Biochemist: The target is an NADPH-dependent FMN reductase-like domain-containing protein: MCKILAFSGSARKGSFNQQLVSIAARGAEAAGAEVTLINLVDFPMPIFNQDLESEQGMPENGQRLKTLLTEHDGLLIASPEHNSSYSSLLKNAIDWASRATSADEVPLSAFQGKYATIMAASPGGLGGLRGLVTLRMLLANIGVTVLPKQIAISQAFSAFEQGKLVDETKHNEVRAMGENLRNLLQKLKES

The starting nanobody, numbered sequentially, is: QVQLVESGGGLVQPGGSLRLSCAASGSNSLFPVMGWYRQAPGKQRELVAHIWIFGYPDYADSVKGRFTISRDNAKNTVYLQMNSLKPEDTAVYYCNEVGGAIPLRKLRKGSGNGSWGQGTQVTVSS

The predicted pose of the binder on its target:
């Protein structure tokens, strides 16, 4: 059974990106994946600091997230675009989860060999498209294979209703992105 | 400390209607998923419906078309409108919330992991 972890880089109430990733997560689950959906609001951790790491080690919530990442084959990630990039919340969570906790740990063990699909939503006309450029680079450089299909949902204040996209074609496209990640992972397990 | 308080249960004739309410308190966050479960005498507790924080509902097949779940995030309250009630709907109805990591398969199968209310009795009898 393919295991997929889904989350967004937004912890705010009413998050467009949490709604967006939830649609993809439900598509992957409907296709037969074992999907776990989290909200980073439940994983508070300090800003990464090497002195803090040296003195106190991995924060408890950083370890919780790292364990989830390690246990899953694929990732569904939605990020808001902050200053033309992915969110600071997402970056910090990834930074902590990427840290080795012992000398024997394989480098980037929570990320190496994973497959991901990425997406964005924003109020603006580009829908967070610029942030997807940098997010793709970040994930690829830490060993994640990012699928080429992505989506940027513009005009986010009016794009969502009751946890769905108002545009039914885009809604089905986002669900299919989750399904397609599951289908790829299934084929890889069979080979 | 999370508290879930159900109300709106009672005795009703077949074909009648009831509206259940569940008010949640004691959390700094809105719950990602809230829902209703029921337990009839001699049976296991089963999912009736759940609703996501964003308003997306899911229903058990046995209640589709007759029951409607909704939530008011400003009041942190979930509702279950029950129409066309049948004697088979007789049960104690429990409110549930789910937070943290949400295994979607467990939600679909009706396995609650969060806090539970004390329940409200619904009796459908002629």

All structures and binding effects here are computed predictions, not measurements.

What does asparagine in place of the binder's Pro32 do?

Structural biologist: Computed binding goes up, making this the running best. In CDR1, proline has no steady target contact, while asparagine brushes the target's Asn39 and Asp42. The binder's Leu30 also gains packing against target Val41, so the benefit may be indirect.

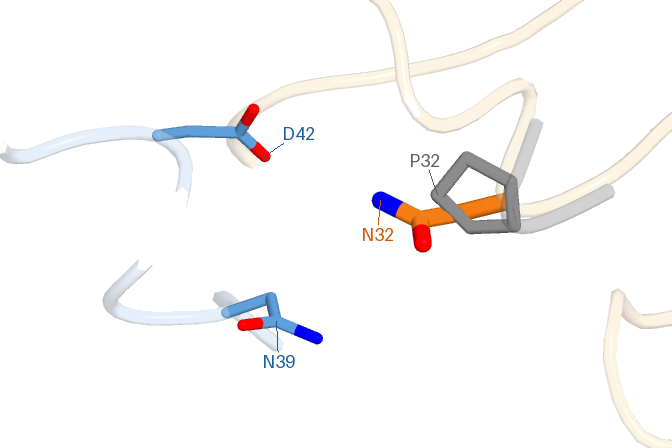
Asparagine (orange) in place of Pro32 (gray), with target Asn39 and Asp42 (blue). Throughout, dashed lines are the polar contacts of just the one model drawn; the discussion ignores those that don't recur across predictions.

Biochemist: And glycine in place of Tyr56, with isoleucine in place of Leu104?

Structural biologist: This is a far poorer predicted binder, with no reliable placement. In CDR2, Tyr56 normally lies against target Arg26 and Lys164; in CDR3, Leu104 meets target Ala25, Arg26, Glu29 and Val35. Removing the ring or reshaping the leucine could be responsible.

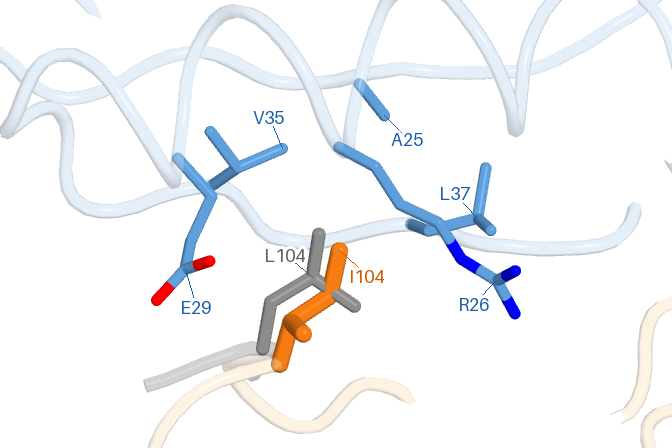
Isoleucine in place of Leu104, with target Ala25, Arg26, Glu29 and Val35.

Biochemist: What about tyrosine in place of Arg108 and glutamate in place of Ser111?

Structural biologist: The predicted effect is positive, and both CDR3 mutations stay. Position 108 trades a salt bridge with target Glu29 for packing against Glu29 and Arg26, while 111 makes no steady contact either way. The binder's Arg105 gains hydrogen bonds to the target backbone at Gly32 and Ala33. Neither mutation can be credited alone.

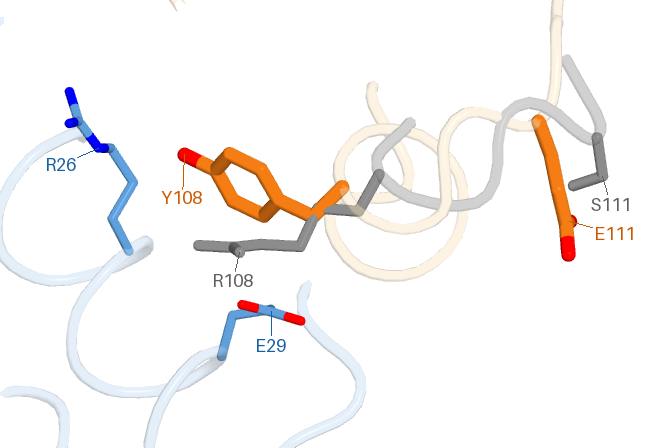
Tyrosine in place of Arg108 and glutamate in place of Ser111, with target Arg26 and Glu29.

Biochemist: Isoleucine in place of Phe54?

Structural biologist: Computed binding goes down sharply, leaving no trustworthy pose. The CDR2 phenylalanine rests against target Gly14, Gln18 and Gln19, a surface that probably suits a flat ring better than a branched chain.

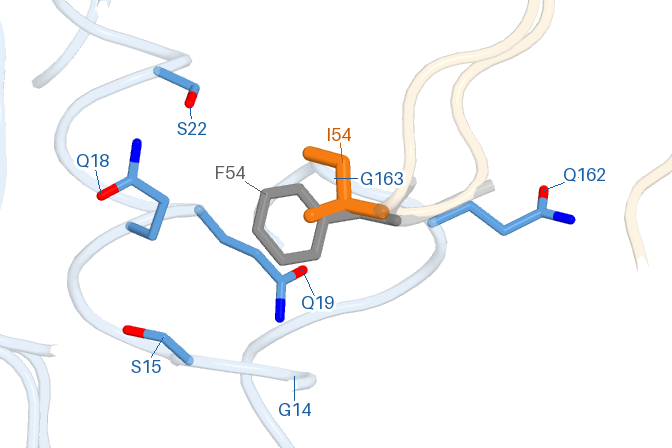
Isoleucine in place of Phe54, overlaid on the earlier pose, with target Gly14, Gln18 and Gln19.

Biochemist: And isoleucine in place of Trp52?

Structural biologist: It is expected to be a weaker binder. Tryptophan contacts target Leu37, whereas isoleucine meets Arg26. Despite new contacts elsewhere, the binder's Ile102 loses its packing and backbone hydrogen bond with Leu37, suggesting that the large ring helps seat CDR3.

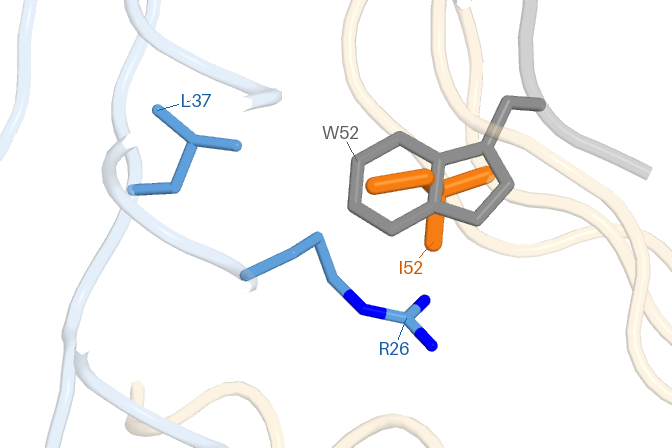
Isoleucine in place of Trp52, with target Arg26 and Leu37.

Biochemist: How about lysine in place of Leu30 and arginine in place of Ile102?

Structural biologist: The predicted effect is strongly negative, and the pose becomes uncertain. Leu30 normally touches target Lys13 and Val41, and Ile102 sits against target Leu37. Positive charges may suit these largely nonpolar contacts poorly, especially near Lys13.

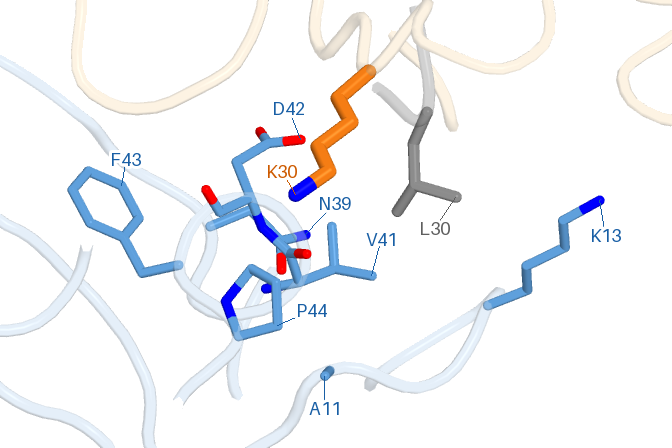
Lysine in place of Leu30, overlaid on the earlier pose, with target Lys13 and Val41.

Biochemist: Asparagine in place of Pro103?

Structural biologist: This is a better predicted binder and becomes the running best. Proline only grazes target Val35, whereas the polar asparagine hydrogen-bonds to target Glu34. That may help, although the binder's Ile102 loses its packing against Leu37.

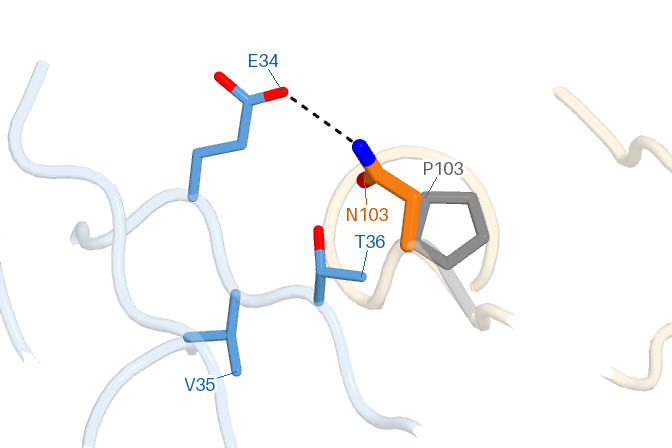
Asparagine in place of Pro103, with target Glu34, Val35 and Thr36.

Biochemist: What happens with valine in place of Ile102?

Structural biologist: Computed binding goes down. Both residues make the same backbone hydrogen bond with target Leu37, so the contacts don't explain the loss.

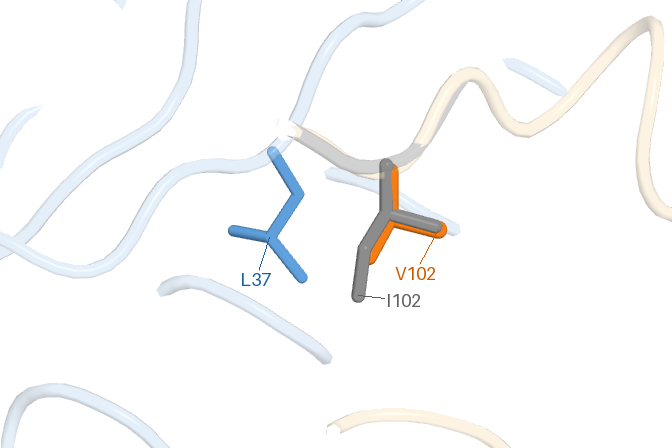
Valine in place of Ile102, with target Leu37.

Biochemist: And proline in place of Ile102?

Structural biologist: It is expected to be a much weaker binder, with no dependable pose. Proline lacks an amide hydrogen and restricts the backbone, which probably disrupts pairing with the target strand at Leu37.

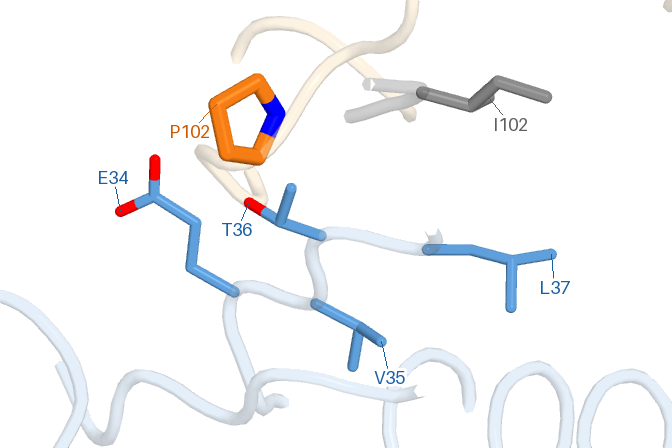
Proline in place of Ile102, overlaid on the earlier pose, with target Glu34 through Leu37.

Biochemist: Tyrosine in place of Phe54, together with serine in place of Tyr56?

Structural biologist: The predicted effect is negative. Tyr54 keeps target Gln19 and gains packing and a backbone hydrogen bond with Gly163, but loses Gly14 and Gln18. The small Ser56 only skims target Gln162 and Lys164, giving up the ring's packing against Arg26 and Lys164. CDR3 contacts also shift, and either mutation could contribute.

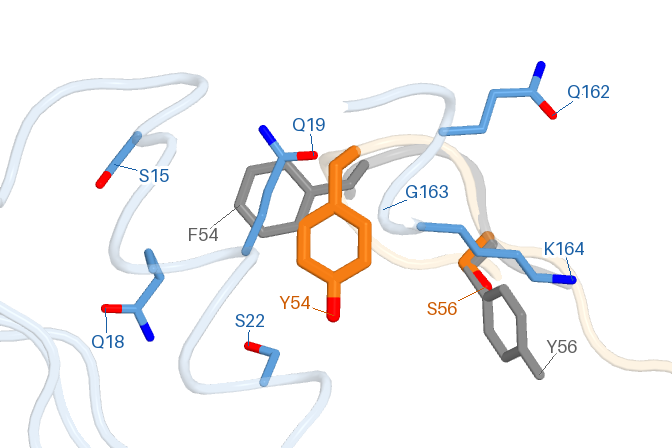
Tyrosine in place of Phe54 and serine in place of Tyr56, with target Gln19, Gln162, Gly163 and Lys164.

Biochemist: What about isoleucine in place of Pro57 and methionine in place of Asn103?

Structural biologist: Computed binding goes up, and both join the running best. Position 57 has no steady contact before or after. Met103 gives up the hydrogen bond to target Glu34 for slight contact with Val35 and Thr36, while the binder's Phe54 regains a backbone hydrogen bond with target Gly163. Losing proline might let CDR2 adjust, but the mutations' effects aren't separated.

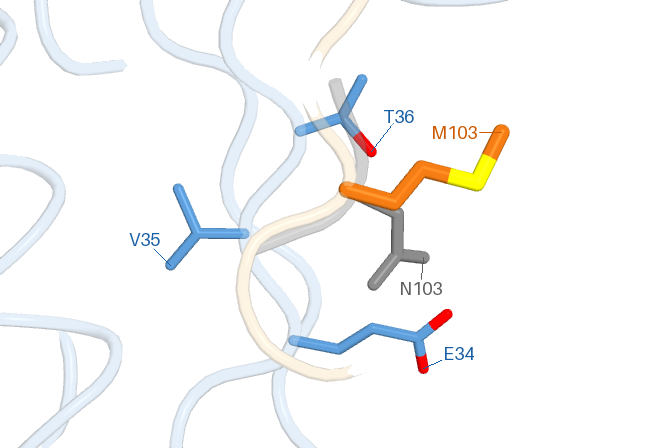
Methionine in place of Asn103, with target Glu34, Val35 and Thr36.

Biochemist: Methionine in place of Leu30, with tyrosine in place of Phe54?

Structural biologist: Computed binding is about the same, so neither is kept. Met30 lies against target Lys13 and Val41, where leucine now only grazes Val41. Tyr54 preserves phenylalanine's contacts, hinting that Ser56 was the costlier mutation in the earlier pair.

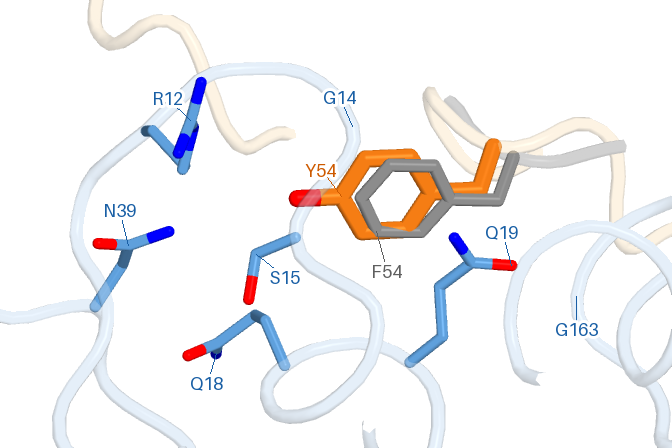
Tyrosine in place of Phe54, with target Gly14, Gln18, Gln19 and Gly163.

Biochemist: And proline in place of Leu30, with threonine in place of Ile102?

Structural biologist: The predicted effect is roughly neutral, and the running best stands. Pro30 drops a faint contact with target Val41. Thr102 keeps the backbone hydrogen bond with target Leu37 but loses the packing that isoleucine has by now recovered, suggesting that this packing is dispensable here.

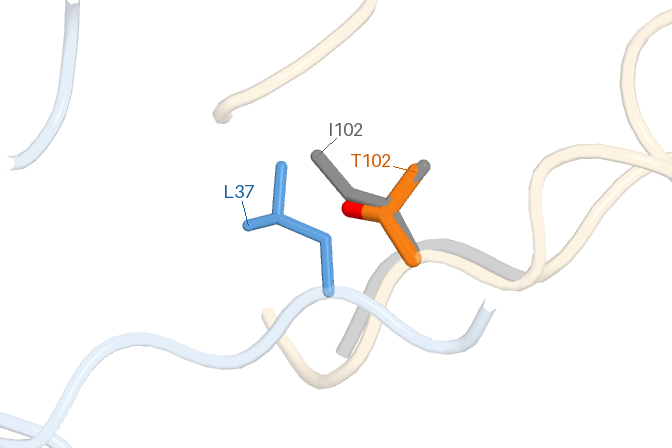
Threonine in place of Ile102, with target Leu37.

Biochemist: Phenylalanine in place of Leu104?

Structural biologist: That gives a poorer predicted binder. The ring keeps leucine's contacts and adds target Leu37, but the binder's Trp52 loses contact with target Arg26, and its Arg105 loses the hydrogen bond to target Gly32. The extra bulk may displace its neighbours.

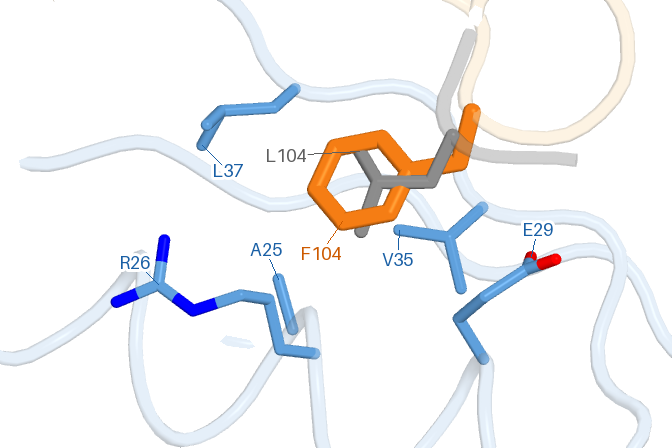
Phenylalanine in place of Leu104, with target Ala25, Arg26, Glu29, Val35 and Leu37.

Biochemist: How about arginine in place of Gly55 and methionine in place of Ala101?

Structural biologist: Computed binding hardly changes, and neither is carried forward. Glycine and alanine touch the target only lightly, whereas Arg55 packs against target Gln162, and Met101 against target Thr36, Ile38 and Leu68. The contacts don't explain why this brings no gain.

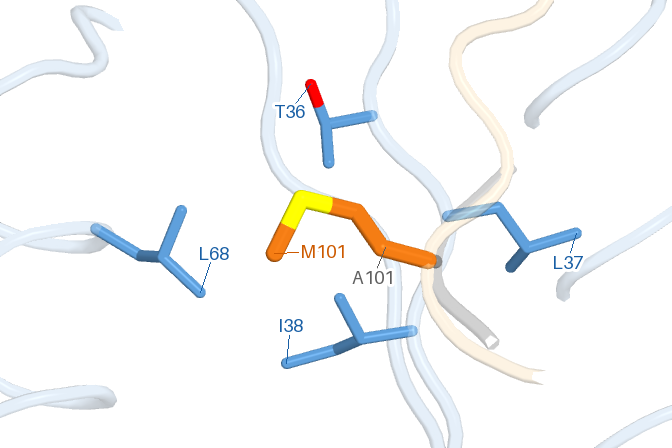
Methionine in place of Ala101, with target Thr36, Leu37, Ile38 and Leu68.

Biochemist: Aspartate in place of Leu104?

Structural biologist: Computed binding goes down steeply, and no convincing pose emerges. Leucine sits between the target's helix and its strand at Val35. Aspartate would probably bury a negative charge there, close to target Glu29.

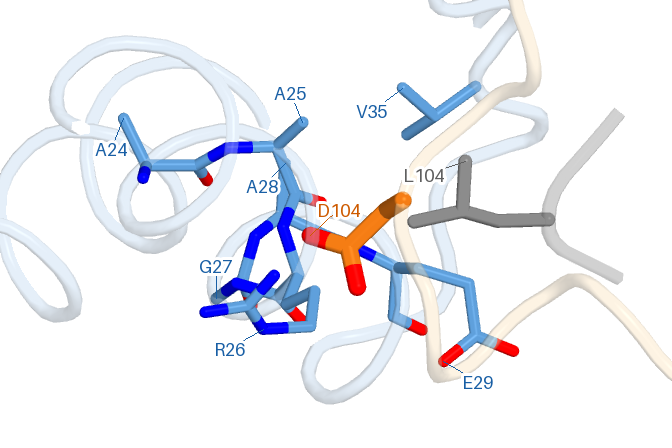
Aspartate in place of Leu104, overlaid on the earlier pose, with target Ala25, Arg26, Glu29 and Val35.

Biochemist: Which design is best overall?

Structural biologist: The one carrying Asn32, Ile57, Met103, Tyr108 and Glu111. It has a confidently predicted interface and is expected to be a much stronger binder than the start: QVQLVESGGGLVQPGGSLRLSCAASGSNSLFNVMGWYRQAPGKQRELVAHIWIFGYIDYADSVKGRFTISRDNAKNTVYLQMNSLKPEDTAVYYCNEVGGAIMLRKLYKGEGNGSWGQGTQVTVSS

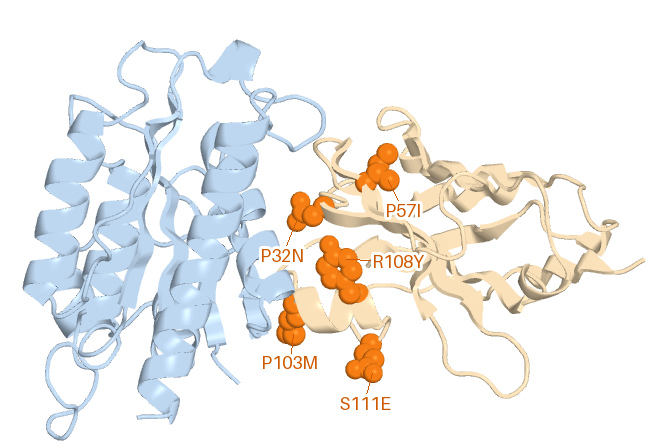
The final complex, with the target pale blue, the binder pale orange and the mutated side chains as orange spheres.

Biochemist: So what does this target want from a binder?

Structural biologist: The predictions favor an aromatic CDR2: tryptophan at 52 against target Arg26 and Leu37, phenylalanine or perhaps tyrosine at 54 against Gly14, Gln18 and Gln19, and probably tyrosine at 56 against Arg26 and Lys164. They also favor backbone hydrogen bonds, from binder positions 54 and 56 to target Gly163 and Gln162, and from 102 and 104 to target Leu37 and Val35.

In the binder's CDR3, leucine suits 104 and isoleucine suits 102, though threonine there appears tolerated. Around this core, predicted gains accompany replacing the prolines at 32 and 103, and the paired mutations that introduce Ile57 and Tyr108.

The predictions argue against shrinking the CDR2 rings, putting proline and possibly arginine at 102, or placing negative charge or extra bulk at 104.